The target is a fungal DUF423-domain-containing protein.

Target sequence: MDRETFWKIGASYGAAAVALGAFGAHGLKRHINDPARIANWNTAAHYQLIHAVVVLVAGDHPVAASLLTAGMTMFSGSIYALTLDPARFRFMGPITPLGGLLMIAGWVTLAFSKSGNATRAMRL

Starting nanobody, numbered sequentially along the chain: QVQLQESGGGLVQAGGSLRLSCAASGSTSGINFMGWYRQAPGKQRELVAAIDNNGTPYYANSVKGRFTISRDNAANTVYLQMNSLKPEDTAVYYCNVSIPEFAFFLTSYWGQGTQVTVSS

Predicted complex (target, then binder):
Amino acid sequence: MDRETFWKIGASYGAAAVALGAFGAHGLKRHINDPARIANWNTAAHYQLIHAVVVLVAGDHPVAASLLTAGMTMFSGSIYALTLDPARFRFMGPITPLGGLLMIAGWVTLAFSKSGNATRAMRL
Amino acid sequence: QVQLQESGGGLVQAGGSLRLSCAASGSTSGINFMGWYRQAPGKQRELVAAIDNNGTPYYANSVKGRFTISRDNAANTVYLQMNSLKPEDTAVYYCNVSIPEFAFFLTSYWGQGTQVTVSS
Repeated sequence: MDRETFWKIGASYGAAAVALGAFGAHGLKRHINDPARIANWNTAAHYQLIHAVVVLVAGDHPVAASLLTAGMTMFSGSIYALTLDPARFRFMGPITPLGGLLMIAGWVTLAFSKSGNATRAMRL
Repeated sequence: QVQLQESGGGLVQAGGSLRLSCAASGSTSGINFMGWYRQAPGKQRELVAAIDNNGTPYYANSVKGRFTISRDNAANTVYLQMNSLKPEDTAVYYCNVSIPEFAFFLTSYWGQGTQVTVSS
């Protein structure tokens, strides 16, 4: 995937995270009275927004951007599903920590490949 | 690794009262929610009451006004005072604690359950 594709993914996931966070704050409480499940939904939206920003700007690092995209999709997506219907989606329980490990791998990949964007920006 | 010790269940006549207790031990730092869930035969487990570390209570609509949850943070113990009990309150009651894990998502730890039976 190229830089423009990751830019679109990051922007789209960011918009979705804001919408899902607003739903967690206002709409979800009308359907779910379990405060721990609501807290987990809000964590999922928060982590999605943060990692969407990183993907938005990580176009020079496609391995890291891919790991972050897959990781946040698995982490936040599994939490949303488990919050809405824990009995139906209980098979997704292991997907959450695996998504977290992919997010960690994406951050570690960035830590070891830091020079691309800074070098290009300095030449402009 | 959190161990939960439940007590206080039993058999009671309709209109009676019971008090459930649950003490948490082990790696108890960072407990967020403490609470009680129940499961009647053939039904899904449902929230009865929860209380956060600031003392804010949350109740299922079916128990509001009859049940009172409280928490002793120094003892890591949660209590459920159940008054005006009805036969439909008959269930296994499970203590639950929620602890923040990776990325602050909450992981649940469960007690063994205690039977509450309300005869008509």

All structures and binding changes here are computed, and none is measured in the lab.

Do Phe33His, Tyr58Ala and Ser98Asn together make the nanobody bind better?

Prediction: No, it binds worse. In the starting design, Phe33 (CDR1) rests against the target's Pro35 and Ala36, Tyr58 (CDR2) meets Pro35, and Ser98 (CDR3) grazes Ala36. The variant has no reliable modelled placement. Losing aromatic cover over Pro35 may matter, but no replacement is isolated. The start remains the current lead.

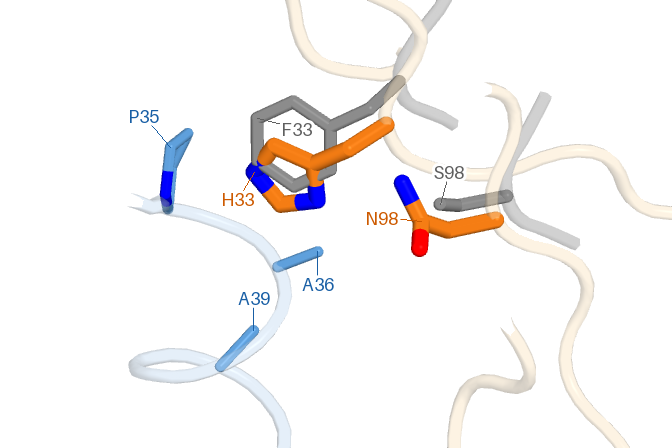
Phe33His and Ser98Asn near the target's Pro35, Ala36 and Ala39, with old side chains gray, new ones orange and target residues blue. Dashes in these pictures mark polar contacts in a single prediction; the text follows the consensus of the predictions, so the two can differ.

How does Leu106Phe affect affinity?

Prediction: Affinity decreases sharply. Leu106, in CDR3, lies against the target's Ala36 and Asn40 and forms a backbone hydrogen bond with Asn40. With phenylalanine, the binding position becomes uncertain, perhaps because a rigid ring fits poorly against this helix. Leucine stays.

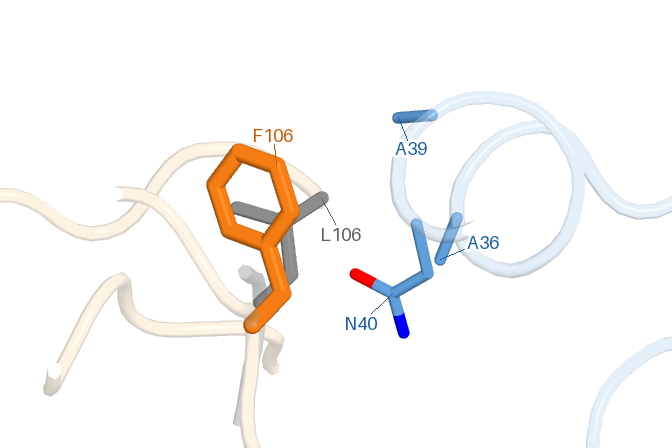
Leu106Phe beside the target's Ala36, Ala39 and Asn40.

What is the binding verdict on Ser98Arg?

Prediction: Favorable, with stronger binding. Where serine only brushes the target's Ala36, arginine presses against it and reaches Asp34 with a salt bridge. This pairing of opposite charges plausibly helps, although the binder's Ala50 loses contact with the target's Pro35. This design becomes the current lead.

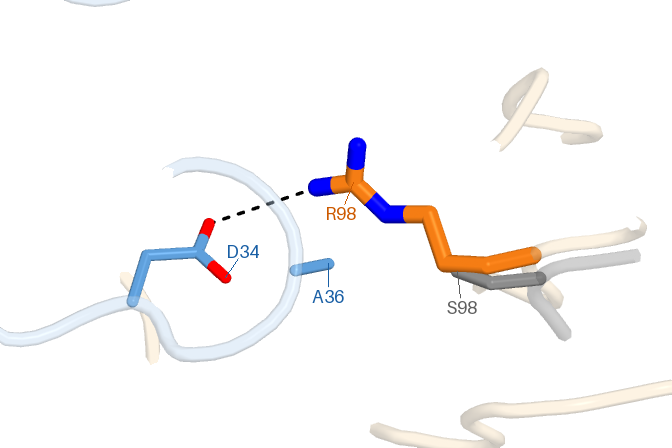
Ser98Arg with the target's Asp34 and Ala36.

Would Arg98Asn be worth adopting?

Prediction: No, binding declines. Short, neutral asparagine gives up the salt bridge to the target's Asp34 and hardly reaches Ala36. Framework residue Leu47 also loses Asp34, and a new contact between the binder's Phe105 and the target's Phe75 apparently cannot compensate. Arginine stays.

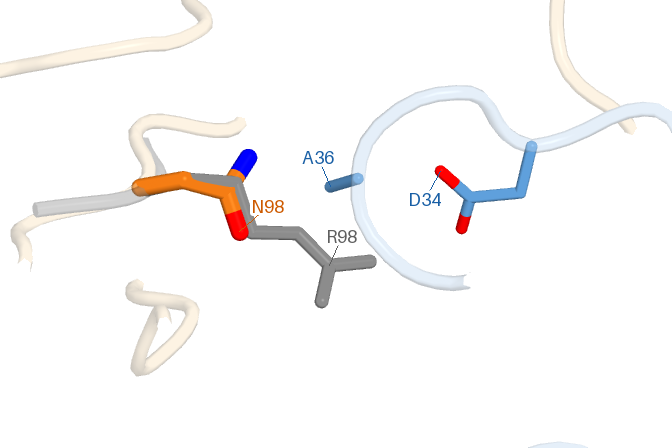
Arg98Asn with the target's Asp34 and Ala36.

Do Phe33Thr, Phe105Leu and Leu106Glu improve binding?

Prediction: No, it is much worse. Thr33 loses the target's Pro35 and Ala36, and Glu106 keeps the backbone hydrogen bond to Asn40 without leucine's packing. In CDR3, Leu105 adds the target's Thr43 and Phe75 to Asn40 and Ile79. The nanobody shifts, making some new contacts but loosening around the target's Asp34. Reduced nonpolar packing at positions 33 and 106 may be responsible. None is kept.

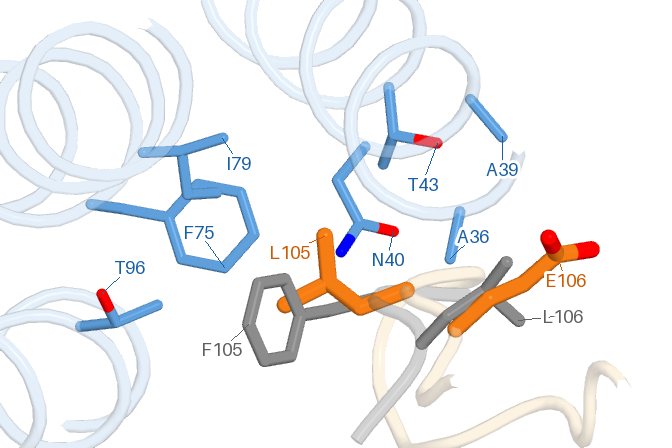
Phe105Leu and Leu106Glu among target residues including Ala36, Asn40, Thr43, Phe75 and Ile79.

What is the effect of Phe102Tyr on affinity?

Prediction: Affinity falls steeply. Phe102, in CDR3, sits on a nonpolar patch formed by the target's Phe75, Gly100 and Ile104. Tyrosine adds only a hydroxyl, yet no dependable complex emerges. The patch may lack room or a hydrogen-bonding partner for that group. Phenylalanine stays.

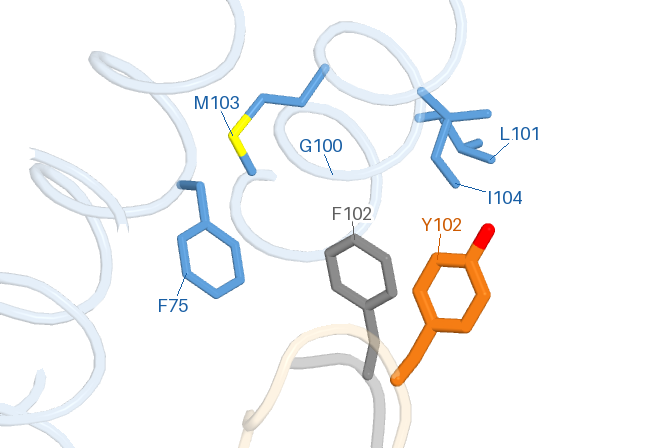
Phe102Tyr near the target's Phe75, Gly100 and Ile104.

What is the verdict on Leu106Phe now that Arg98 is present?

Prediction: Unfavorable, with far weaker binding. Leucine's fit against the target's Ala36 and Asn40 again gives way to an uncertain arrangement. Arg98 does not rescue the larger ring, and the current lead is unchanged.

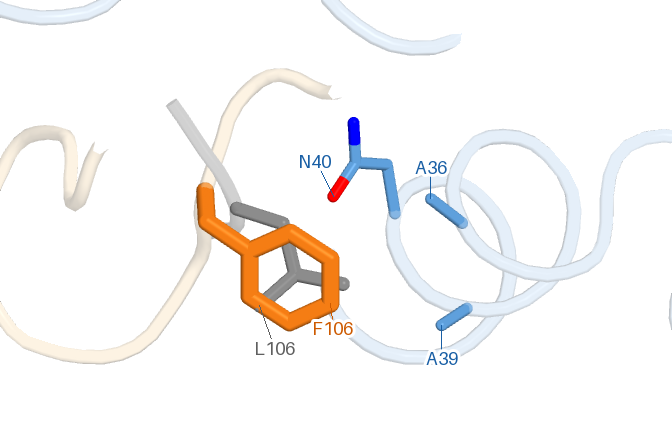
Leu106Phe next to the target's Ala36, Ala39 and Asn40.

Would Ala103Leu, Phe104Gly and Phe105Tyr be worth keeping together?

Prediction: Yes, binding improves. In CDR3, Ala103 touches the target's Tyr47 and Phe75; leucine retains Phe75, adds Gly100 in place of the binder's Phe102, and forms a backbone hydrogen bond with Tyr47. Tyr105 trades the target's Asn40 for Phe75 and Thr96 while keeping Ile79. Gly104 sheds a ring that only skims the target. A more flexible loop may seat the larger side chains better, but credit belongs to the trio, which enters the current lead.

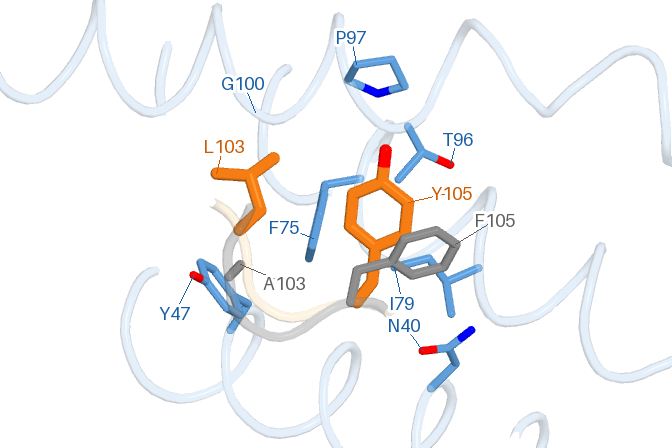
Phe105Tyr and Ala103Leu among target residues including Tyr47, Phe75, Ile79, Thr96 and Gly100.

Does Asn54Glu make the nanobody bind better?

Prediction: No, binding stays about the same. Neither residue at this CDR2 position makes lasting contact with the target, so the added charge probably has nothing to act on. It is not carried forward.

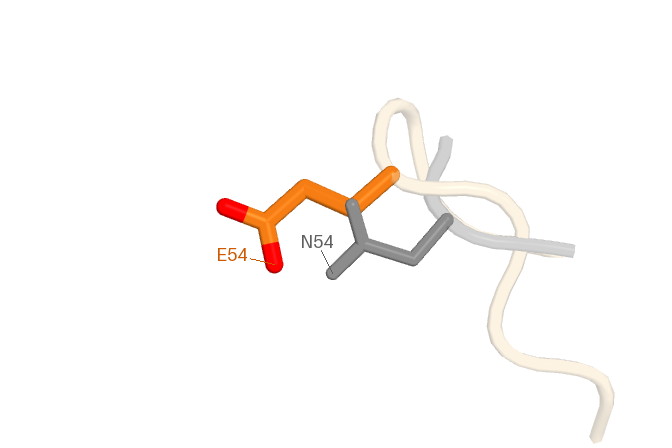
Asn54Glu, with no target residue close enough to draw.

How do Tyr58Arg, Phe102Tyr and Gly104Phe affect affinity?

Prediction: Affinity drops greatly. In the current lead, Tyr58 covers the target's Pro35, Phe102 meets its Ile104, and Gly104 just brushes its Thr43. The variant cannot be placed with confidence. Phe102Tyr is a likely contributor given its earlier result alone, though the others may add to the loss. All are dropped.

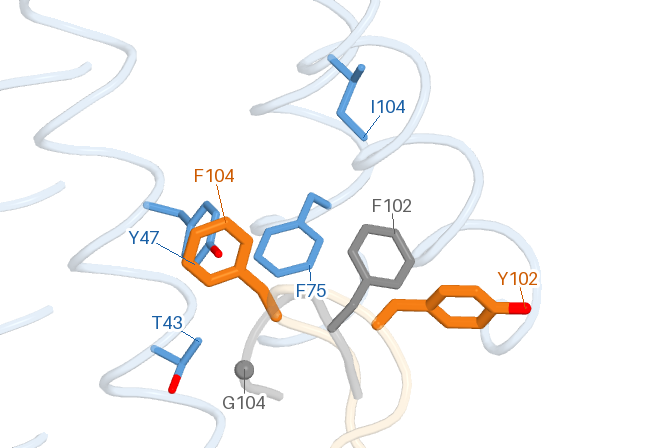
Phe102Tyr and Gly104Phe, overlaid on the earlier design's pose, near the target's Thr43, Tyr47, Phe75 and Ile104.

What is the binding verdict on Asn32Lys, Asn54Glu and Arg98Ala?

Prediction: Indifferent, with no real change. Binder positions 32 (CDR1) and 54 have no stable target contact before or after. Ala98 forfeits the salt bridge to the target's Asp34 and scarcely touches Ala36. The contacts do not explain why this costs so little, but the bridge appears dispensable in this combination. The current lead stands.

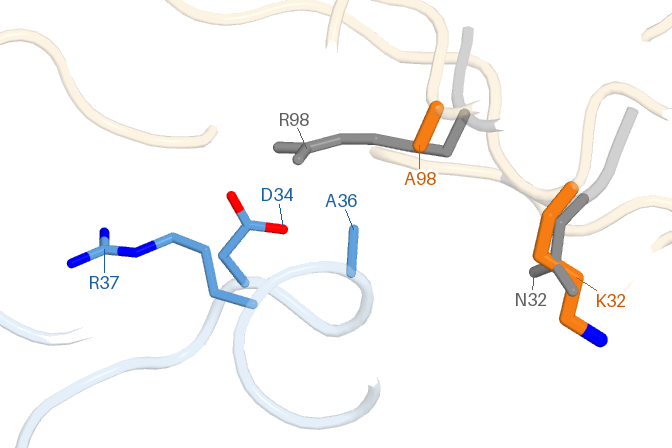
Arg98Ala and Asn32Lys near the target's Asp34, Ala36 and Arg37.

Would Pro57Ala, Glu101Thr and Thr107Ile be worth adopting?

Prediction: Yes, binding improves. Position 57 in CDR2 and positions 101 and 107 in CDR3 make no persistent target contact in either design, so contacts cannot account for the gain. Altered loop shape or the loss of a negative charge might contribute. All three join the current lead.

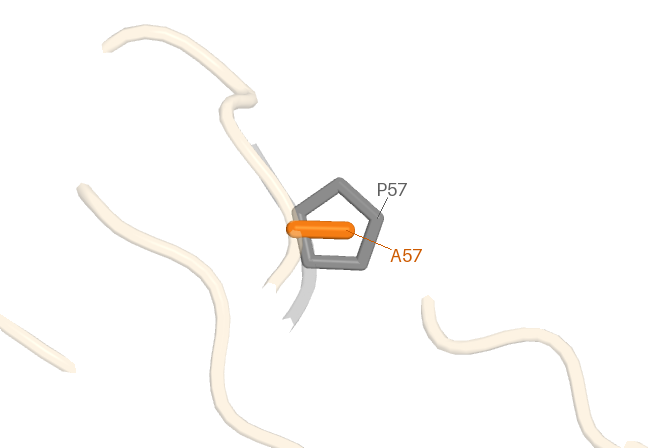
Pro57Ala, with no target residue near enough to show.

Do Tyr58Thr, Tyr105Trp and Leu106Phe strengthen binding?

Prediction: No, it is far worse. Thr58 only grazes the target's Asn33 and Pro35, and the binder's Leu47 loses Asp34. Trp105 keeps tyrosine's partners and adds the target's Pro97. Phe106 retains the backbone hydrogen bond but moves from the target's Ala36 to Ala39 and Asn40. Its earlier results make Phe106 a suspect, though it is not isolated here. None is kept.

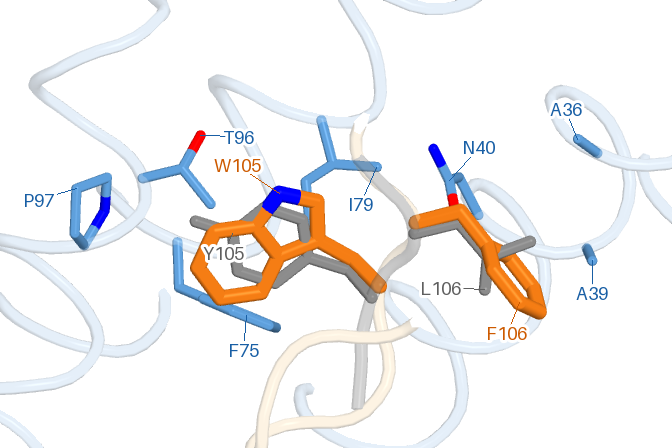
Tyr105Trp and Leu106Phe among target residues including Ala36, Ala39, Asn40, Phe75, Thr96 and Pro97.

What effect do Phe33Trp, Tyr105His and Leu106Ile have on affinity?

Prediction: Affinity decreases markedly. The original residues cover the target's Pro35 and Ala36 and its Phe75, Ile79 and Thr96 patch. The variant yields no trustworthy arrangement. Tryptophan is bulkier, histidine smaller and more polar, and isoleucine branches nearer the backbone, so any could disturb the fit. The current lead holds.

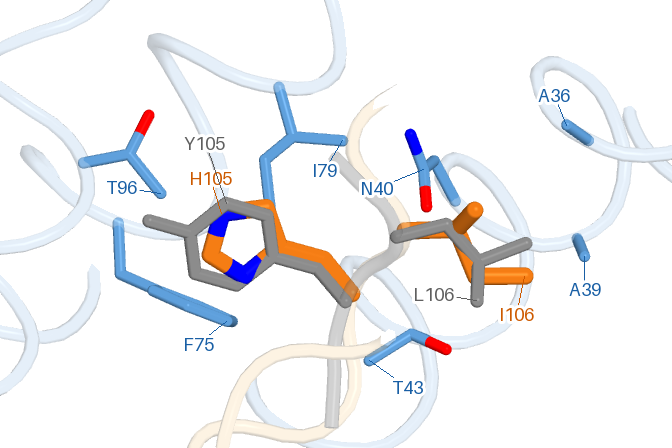
Tyr105His and Leu106Ile near target residues including Ala36, Asn40, Phe75, Ile79 and Thr96.

What is the verdict on Arg98Ile?

Prediction: Unfavorable, with much weaker binding. Isoleucine still contacts the target's Ala36, but the salt bridge disappears and the binder's Leu47 loses Asp34, as it does with Asn98. Because alanine is tolerated in combination, lost charge is probably only part of the explanation; branched bulk may also fit poorly here. Arginine stays.

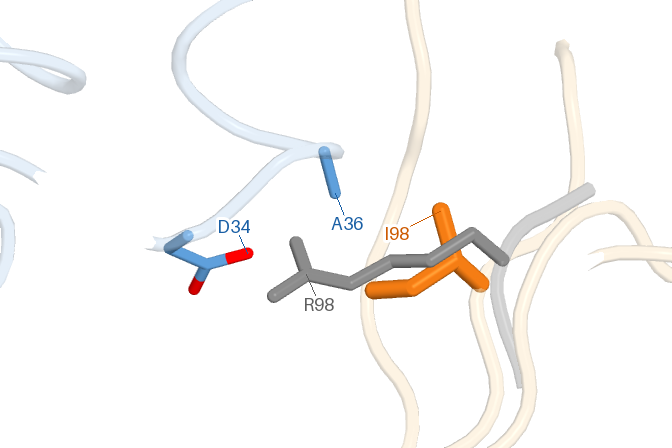
Arg98Ile with the target's Asp34 and Ala36.

The best design overall carries Pro57Ala, Ser98Arg, Glu101Thr, Ala103Leu, Phe104Gly, Phe105Tyr and Thr107Ile. It is predicted to bind far better than the start, through a confidently modelled interface.

Final sequence: QVQLQESGGGLVQAGGSLRLSCAASGSTSGINFMGWYRQAPGKQRELVAAIDNNGTAYYANSVKGRFTISRDNAANTVYLQMNSLKPEDTAVYYCNVRIPTFLGYLISYWGQGTQVTVSS

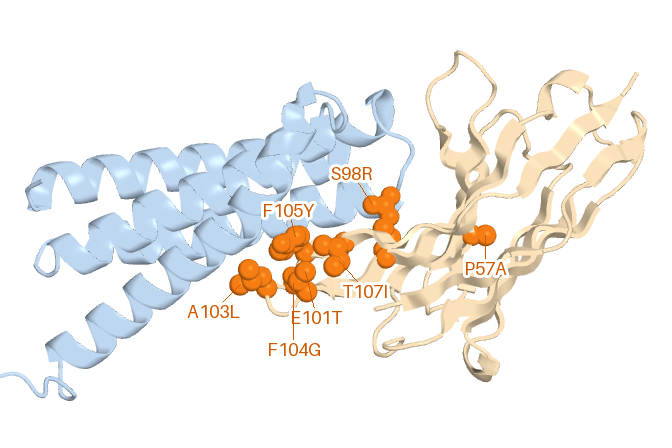
The whole final complex, with the target pale blue, the binder pale orange and side chains that differ from the start as orange spheres.

The predictions favor a binder that holds two parts of this target. Around the target's Asp34, Pro35 and Ala36, they favor aromatic Phe33 and Tyr58, a hydrogen bond from framework Tyr37, packing from Leu47 and Ala50, and long, positive Arg98. Leu106 adds a compact nonpolar fit and a backbone hydrogen bond with the target's Asn40.

Across the target's Tyr47, Phe75, Ile79, Thr96, Gly100 and Ile104, they favor large, mostly nonpolar CDR3 side chains: Phe102, with Leu103 and Tyr105 flanking Gly104. Those last three are supported only as a group, as are Ala57, Thr101 and Ile107.

The clearest choices to avoid, each predicted to weaken binding by itself, are tyrosine at binder position 102, phenylalanine at 106, and asparagine or isoleucine in place of Arg98.